# A nanobody interface with a Leptospira nucleotidyltransferase domain protein

Target, a nucleotidyltransferase domain protein from Leptospira: MFPLSKNQILTQLKDDKAILSHFGVAQIGLFGSFVRDESNENSDIDILVEFLPEQKTFRNYMDLKIYLEDSFHRKIDLVIKDSLKVRIKDQILSEAVYAA

Starting binder, a 118-residue nanobody (VHH): QVQLQESGGGLVQAGGSLRLSCAASGTIFSGDDMGWYRQAPGKERELVAGITSDGRKEYADSVKSRFTISRDNAKNTVYLQMNSLKPEDTAVYYCAALRRYRVVGGYWGQGTQVTVSS

In silico complex, binder last:
Amino acid sequence: MFPLSKNQILTQLKDDKAILSHFGVAQIGLFGSFVRDESNENSDIDILVEFLPEQKTFRNYMDLKIYLEDSFHRKIDLVIKDSLKVRIKDQILSEAVYAA
Amino acid sequence: QVQLQESGGGLVQAGGSLRLSCAASGTIFSGDDMGWYRQAPGKERELVAGITSDGRKEYADSVKSRFTISRDNAKNTVYLQMNSLKPEDTAVYYCAALRRYRVVGGYWGQGTQVTVSS
Repeated sequence: MFPLSKNQILTQLKDDKAILSHFGVAQIGLFGSFVRDESNENSDIDILVEFLPEQKTFRNYMDLKIYLEDSFHRKIDLVIKDSLKVRIKDQILSEAVYAA
Repeated sequence: QVQLQESGGGLVQAGGSLRLSCAASGTIFSGDDMGWYRQAPGKERELVAGITSDGRKEYADSVKSRFTISRDNAKNTVYLQMNSLKPEDTAVYYCAALRRYRVVGGYWGQGTQVTVSS
């Protein structure tokens, strides 16, 4: 049995880098329960994204969200890095793992 | 936290018109980007139209010049005016929002069926 894991998600994102660039993605990473090894079969996947300049558009965001949900068959909480409020930003950035 | 409620769908003959509405709830609508996606049976959900918080509009090529998106920030509502409807426009239409302020994220409505008969 091959449950969805942190490493599986990160490997997929790394492998999809060319596809993700068509959505204007500059960097993409994982945070939340999957990074903390607290996920289960029903956990949402928390994705942190940074778009290239001028690529932070409604279409790119929503199309990326659709793509990721289709890829992982899970709800994606897609968070834009530069939209984070100071209060929660340090917490999320401290735990985030980027697909390199 | 963001709830989107679509209305205005239904059955219409080819060449006809419909106007979809999407009422958004939440603390800040004027800072959100809004839009419409659609999904026909057996197809992926695709962009129809988008409108930024400052009013810039985008359309799928297949609907350009026939559909018009607009927003009324006082009513927290986004509209899709659909003219010259074709059978190919038959789909479930989903309101979508990208909240860019406070609780940032993307949200979907439950969808409204549009059926265009020949």

The target site included a helix bearing F58, R59, Y61, M62, D63, K65 and I66, preceded by loop residues K56 and T57. It also took in strand residues L78 to I80 and the following stretch from S83 to I92. Numbering is sequential along each chain and follows no antibody scheme.

In the starting binder, framework residues Y37, R45, L47 and W108 covered the target helix, and Y37 hydrogen-bonded to its D63. Binder D33, A96 and L98 gathered around target F58, while binder E58 formed a salt bridge with target R59.

All structures and effects reported here were computed predictions, and none was measured. Each design made changes to the binder and was compared with the working design, the best one up to that point.

## CDR3 and the target's helix and strand

With G50K and G106L in place, design 1 was predicted to bind far worse than the starting binder. Binder G50, in CDR2, had only grazed target F58, and G106, in CDR3, had hydrogen-bonded through its backbone to target Y61. No reliable pose emerged. Replacing glycines with long side chains may have crowded the helix, but neither change could be blamed alone.

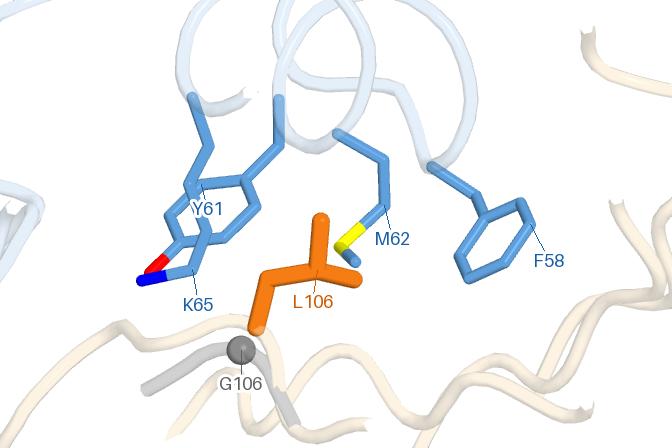
G106L laid onto the earlier pose, with the old residue in gray, the new one in orange, and target F58, Y61, M62 and K65 in blue. In every panel, a dashed line is a polar contact in that particular model; only those that persist from model to model count as bonds in the text.

Design 2 introduced R102P and V104T, and the target was predicted to be held far more tightly. Binder R102 had scarcely reached target K85, whereas proline rested against it and formed a backbone-to-backbone hydrogen bond. Binder V104 had lain against target S83; threonine instead met Y61, V79 and I80 and hydrogen-bonded to the I80 backbone. A close approach of like charges, binder R100 and target K56, also disappeared.

Proline may have steadied the loop while removing a positive charge near a lysine, and threonine offered a valine-like shape with a hydroxyl. Their contributions were not separated, and both were carried into the working design.

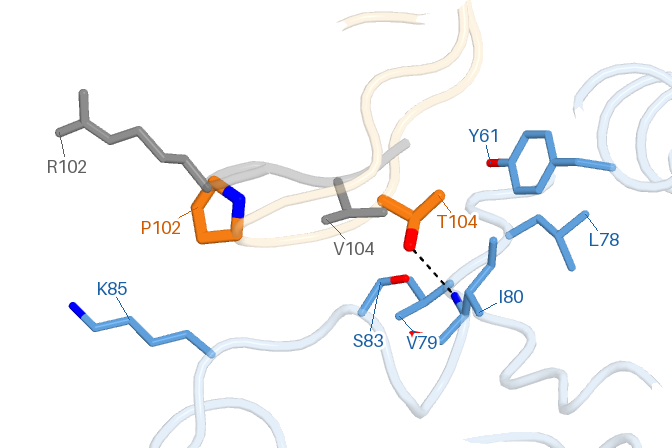
R102P and V104T beside target Y61, V79, I80, S83 and K85.

Against this working design, P102Q with V103Y (design 3) was computed to be far worse. Glutamine kept neither the packing nor the backbone bond of proline with target K85. Binder V103 had sat among hydrophobic target residues V79, L84 and I88, but tyrosine reached F31 and I92 instead. Binder T104 also lost its packing against target Y61 and V79, suggesting that the loop had shifted.

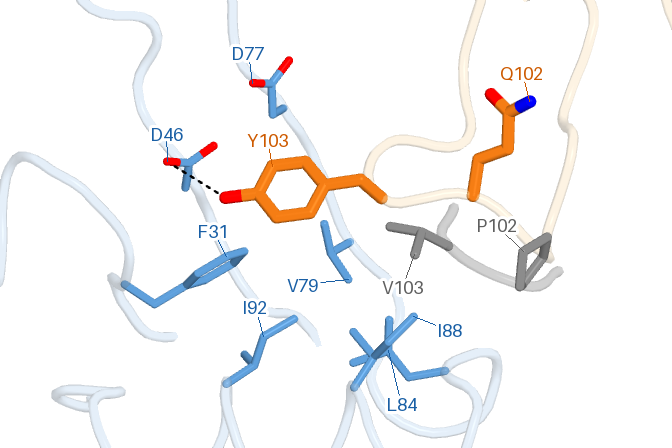
P102Q and V103Y with target F31, V79, L84, I88 and I92.

## Around target F58 and Y61

In design 4, D33Y and L98M lowered the predicted affinity. Binder position 33, in CDR1, still contacted target F58, and methionine met F58 and Y61 as leucine had. The hydrogen bond from binder R100 to the target K56 backbone was lost, but contacts at the changed positions did not explain the decline.

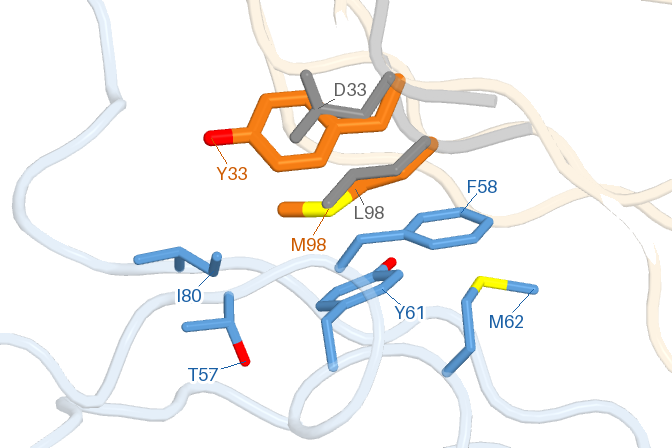
D33Y and L98M near target F58, Y61 and M62.

The E58W and L98M variant, design 5, showed greatly reduced predicted binding and could not be placed with confidence. Tryptophan could not supply the salt bridge that binder E58 had made with target R59. Because L98M had retained its contacts with target F58 and Y61 in design 4, the lost charge or added bulk at binder position 58 was a plausible, though unisolated, cause.

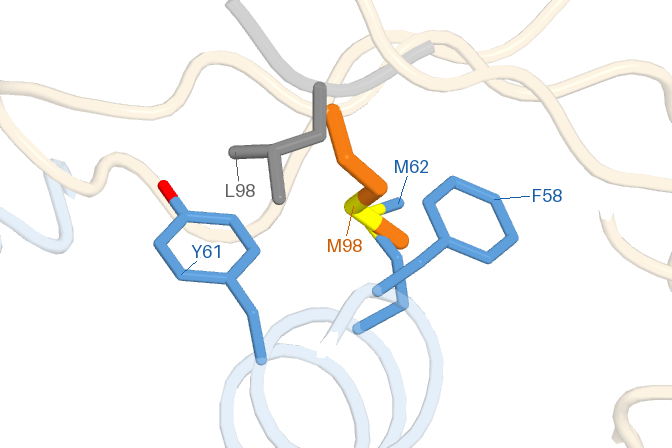
L98M superimposed on the earlier pose, with target F58, Y61 and M62.

With L98Y and T104D, design 6 was expected to bind far worse. Tyrosine preserved leucine's contacts with target F58 and Y61. Aspartate stayed against target I80 and gained a salt bridge to K56 and a hydrogen bond to S83, but gave up threonine's packing on Y61 and V79 and its bond to the I80 backbone. Binder R100 also lost its bond to target K56. The new polar contacts apparently did not compensate, perhaps because a carboxylate is costly to bury beside a hydrophobic strand.

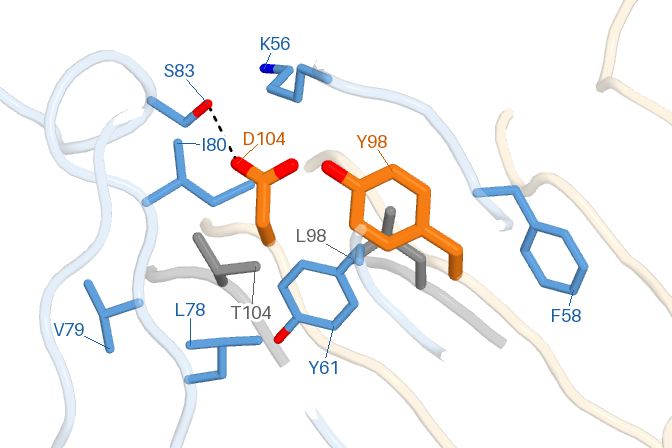
L98Y and T104D among target K56, F58, Y61, V79, I80 and S83.

## CDR3 at target L84, I88 and K65

When Y101G and G106S were introduced in design 7, the modelled hold on the target became far weaker. Binder Y101 had leaned on target L84 and K85, whereas glycine only brushed S83. Serine contacted target M62 and K65 in place of glycine's backbone bond to Y61. Binder P102 lost its bond to target K85 and binder V103 left target V79, suggesting that the tyrosine had helped position its neighbours.

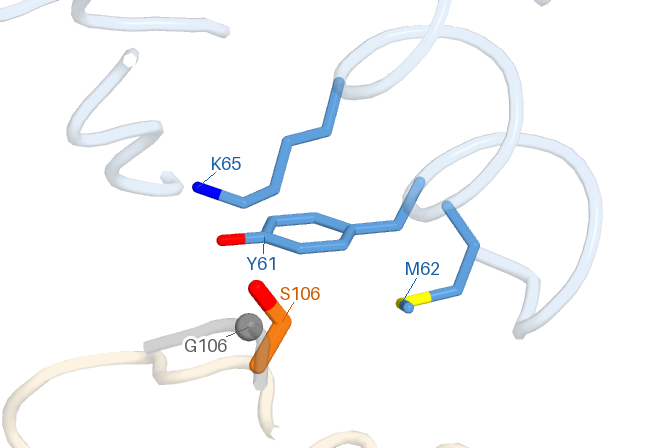
G106S beside target Y61, M62 and K65.

Relative to the working design, V103I with G106S (design 8) was computed to be better. Isoleucine kept valine's contacts with target V79, L84 and I88, and its extra carbon may have filled that hydrophobic patch more fully. Where glycine had offered a backbone bond, serine lay against target Y61, M62 and K65, although binder A96 drew back from target F58. Both changes joined the working design. Serine's presence here also pointed to Y101G as the likelier liability in design 7.

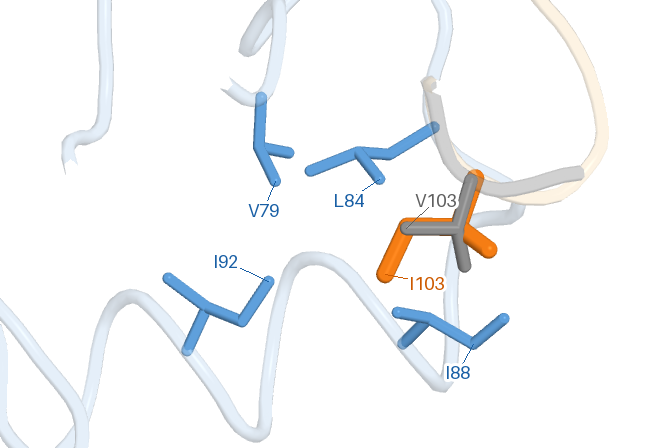
V103I with target V79, L84, I88 and I92.

## Target K56 and the adjoining helix

A96F and R100N, in design 9, reduced the predicted affinity. Phenylalanine pressed against target F58 and M62, which alanine had only skimmed, but binder Y37 lost its own contact with F58. Asparagine gave up arginine's hydrogen bond to the target K56 backbone and hardly touched I80 and S83. The lost bond or the rearrangement around target F58 may have outweighed the gains, which included a hydrogen bond from binder S106 to target K65.

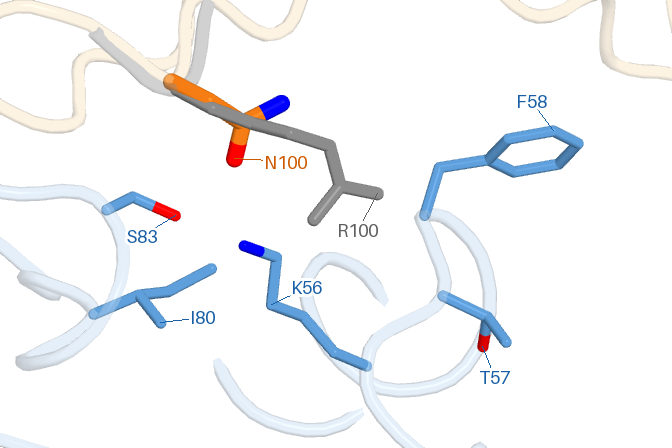
R100N near target K56, F58, I80 and S83.

The R100Y and S106Q variant, design 10, showed reduced binding in the prediction. Tyrosine rested on target K56 and I80 without arginine's backbone bond, and glutamine met target Y61, M62 and K65 just as serine had. Binder Y101 came away from target L84. Together with design 9, this suggested that arginine's hydrogen bond was useful despite the lysine's like charge.

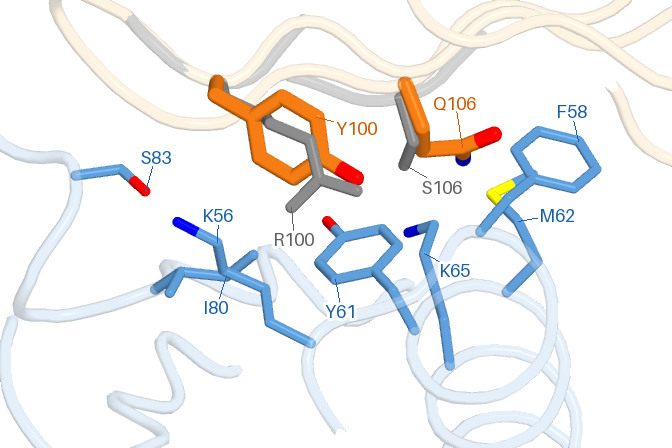
R100Y and S106Q with target K56, Y61, M62, K65 and I80.

## The hydrophobic surfaces at target F58 and V79

Carrying G35R and L98H, design 11 was predicted to bind far worse. Binder G35 had lain at the edge of target F58, and L98 against F58 and Y61. No dependable pose was obtained, so it could only be inferred that a bulky charge and a polar ring suited this aromatic surface poorly.

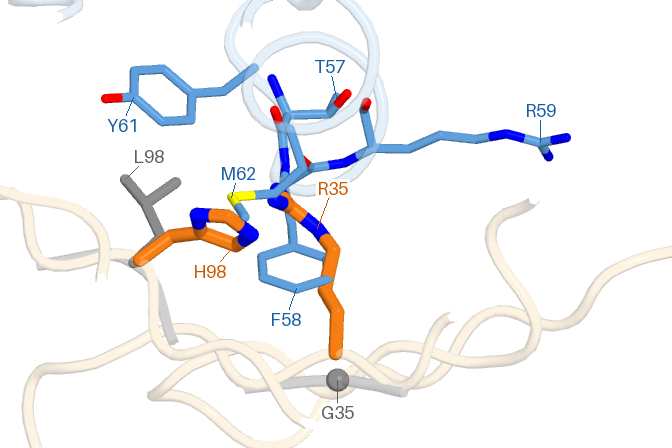
G35R and L98H laid onto the earlier pose, near target F58, R59, Y61 and M62.

With G35A and I103L in design 12, the target was expected to be held far more weakly. Although both changes were chemically modest, the binder had no well-defined placement. There may have been no room for a side chain at binder position 35 beside target F58, which would also fit design 11. Alternatively, leucine's branching may have matched target V79, L84 and I88 less well than isoleucine's.

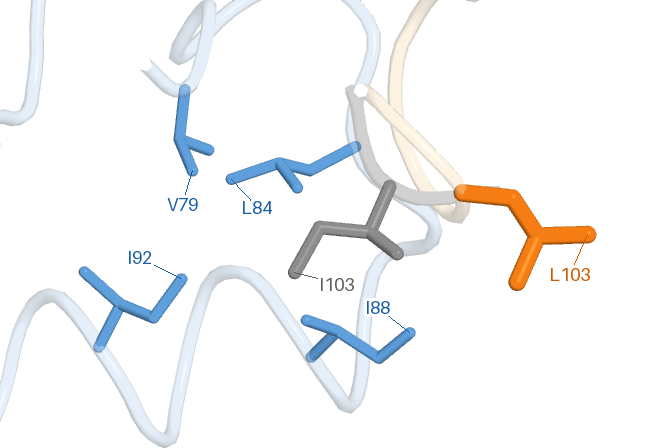
I103L overlaid on the earlier pose, with target V79, L84, I88 and I92.

Compared with the working design, A96R with L98F (design 13) was computed to be far worse, and its pose was uncertain. Binder A96 had lightly touched target F58 and M62, while L98 had covered F58 and Y61. Enlarging both residues, and adding a charge, may have overfilled a nonpolar part of the interface.

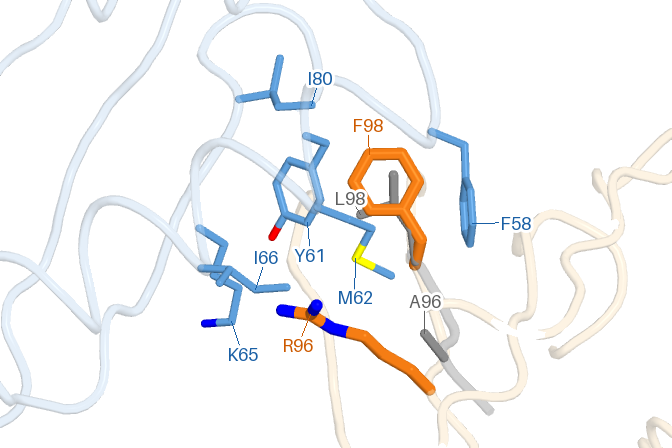
A96R and L98F with target F58, Y61, M62 and I66.

## The CDR3 tip and CDR2

In design 14, Y101G and P102G sharply lowered the predicted affinity. Binder position 101 no longer engaged target L84 and K85, and position 102 exchanged its packing and backbone bond with K85 for glancing contact with S83 and K85. Binder I103 also lost target L84, and T104 lost target V79. As in design 7, the losses spread along the loop, consistent with glycine leaving it too flexible.

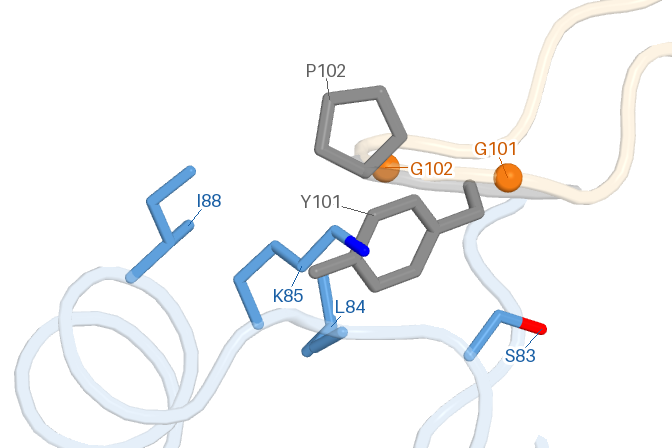
Y101G and P102G beside target S83, L84, K85 and I88.

The A97W and I103Y variant, design 15, showed about the same predicted binding and was not carried forward. Binder A97 had grazed target F58 and M62, while tryptophan made no consistent contact. Tyrosine retained isoleucine's packing against target V79, L84 and I88 and added a hydrogen bond to D77, without net benefit for the pair. The patch could therefore accommodate an aromatic ring in this setting, which made the loss of proline the stronger suspect in design 3.

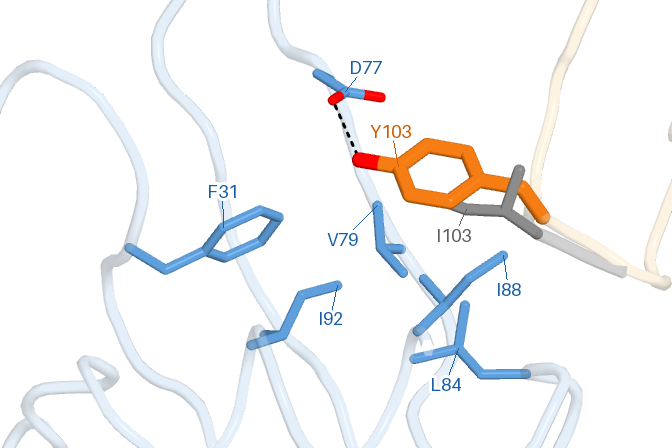
I103Y among target D77, V79, L84 and I88.

With G50Y and A97G in place, design 16 was predicted to bind about equally well, and the working design was kept. Tyrosine turned a marginal contact with target F58 into packing, while binder position 97 still only skimmed F58 and M62. Packing of binder E58 on target R59 and binder R45 on target I66 was lost, possibly offsetting the gain. Bulk at position 50 alone thus seemed unlikely to explain design 1.

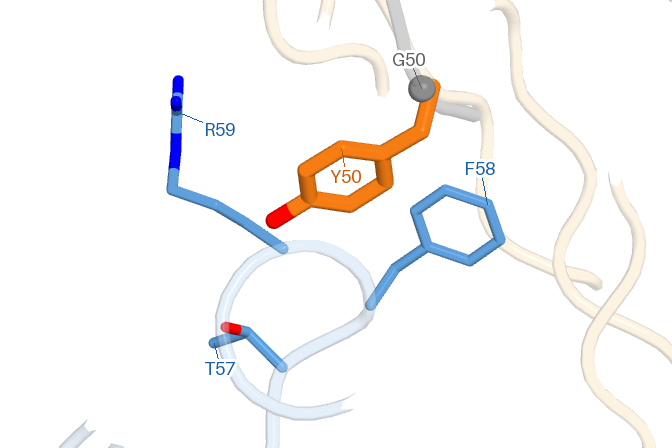
G50Y next to target T57, F58 and R59.

## The flanks of CDR3

Design 17 introduced I103A and T104A, and the target was predicted to be held far more weakly. Binder A103 no longer reached target V79, L84 or I88. Binder A104 still met target Y61 and I80, but lacked the V79 contact and the hydrogen bond to the I80 backbone. The bond between binder P102 and target K85 also vanished. Methyl groups were presumably too small to anchor this stretch of the loop.

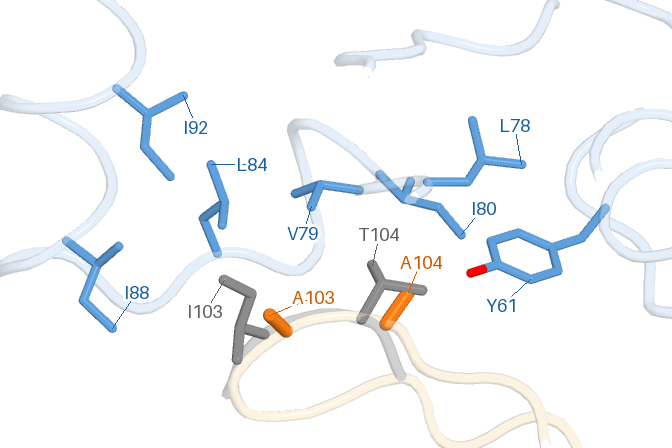
I103A and T104A with target Y61, V79, I80, L84 and I88.

Set against the working design, A96W with L98R (design 18) was computed to be far worse, and no trustworthy pose resulted. Tryptophan may have crowded the space alanine had occupied near target F58 and M62, while arginine brought a charge to where leucine had met F58 and Y61. This reading fitted the earlier changes at these positions, though neither effect was isolated.

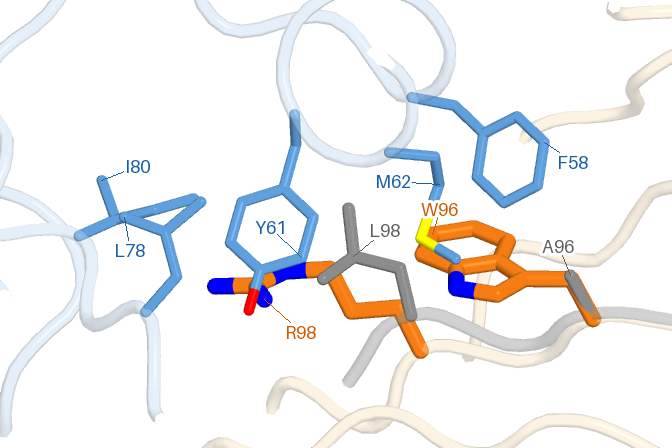
A96W and L98R laid onto the earlier pose, with target F58, Y61, M62 and I80.

R99Y and G105S, in design 19, raised the predicted affinity, and both were kept. Neither binder position made steady contact with the target before or after, so direct contacts did not explain the gain. Elsewhere, binder A96 regained its packing on target F58, binder E44 no longer lay close to the like-charged target D70, and binder S106 left target K65. An indirect effect on loop shape was possible.

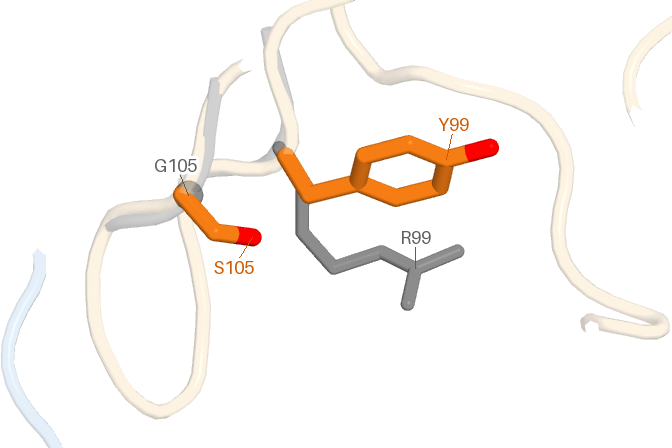
R99Y and G105S, with no target residue near enough to be drawn.

## The whole interface

Design 19 was the best overall and was predicted to bind far better than the starting nanobody. It carried R99Y, R102P, V103I, V104T, G105S and G106S.

Final binder: QVQLQESGGGLVQAGGSLRLSCAASGTIFSGDDMGWYRQAPGKERELVAGITSDGRKEYADSVKSRFTISRDNAKNTVYLQMNSLKPEDTAVYYCAALYRYPITSSYWGQGTQVTVSS

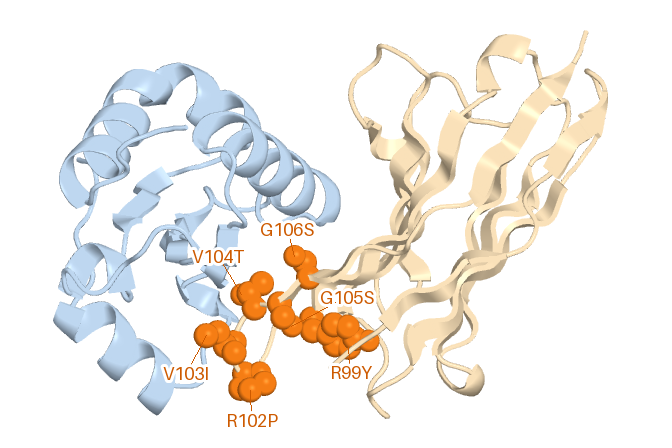
The final complex, with the target in pale blue, the binder in pale orange, and side chains that differ from the start as orange spheres.

Along the target helix, the predictions favored a largely nonpolar cover for F58, Y61, M62 and I66, supplied by binder Y37, L47, A96, L98 and W108. At its edges they favored an acidic binder E58 opposite target R59, and binder R100 bonded to the target K56 backbone. Every design that enlarged binder G35 or A96, or replaced L98, fared worse, although each also carried another change. Binder positions 50 and 97 tolerated aromatic side chains in the pairs tested.

Along the target strand and the following loop, the predictions favored an aromatic residue at binder position 101, proline at 102 against target K85, and a sizeable hydrophobic residue such as isoleucine at 103 against target V79, L84 and I88. They also favored neutral threonine at binder position 104, bonded to the target I80 backbone, and a small serine at 106. They argued against glycine at the CDR3 tip, trimming its anchors to alanine, and placing charge against the hydrophobic surfaces.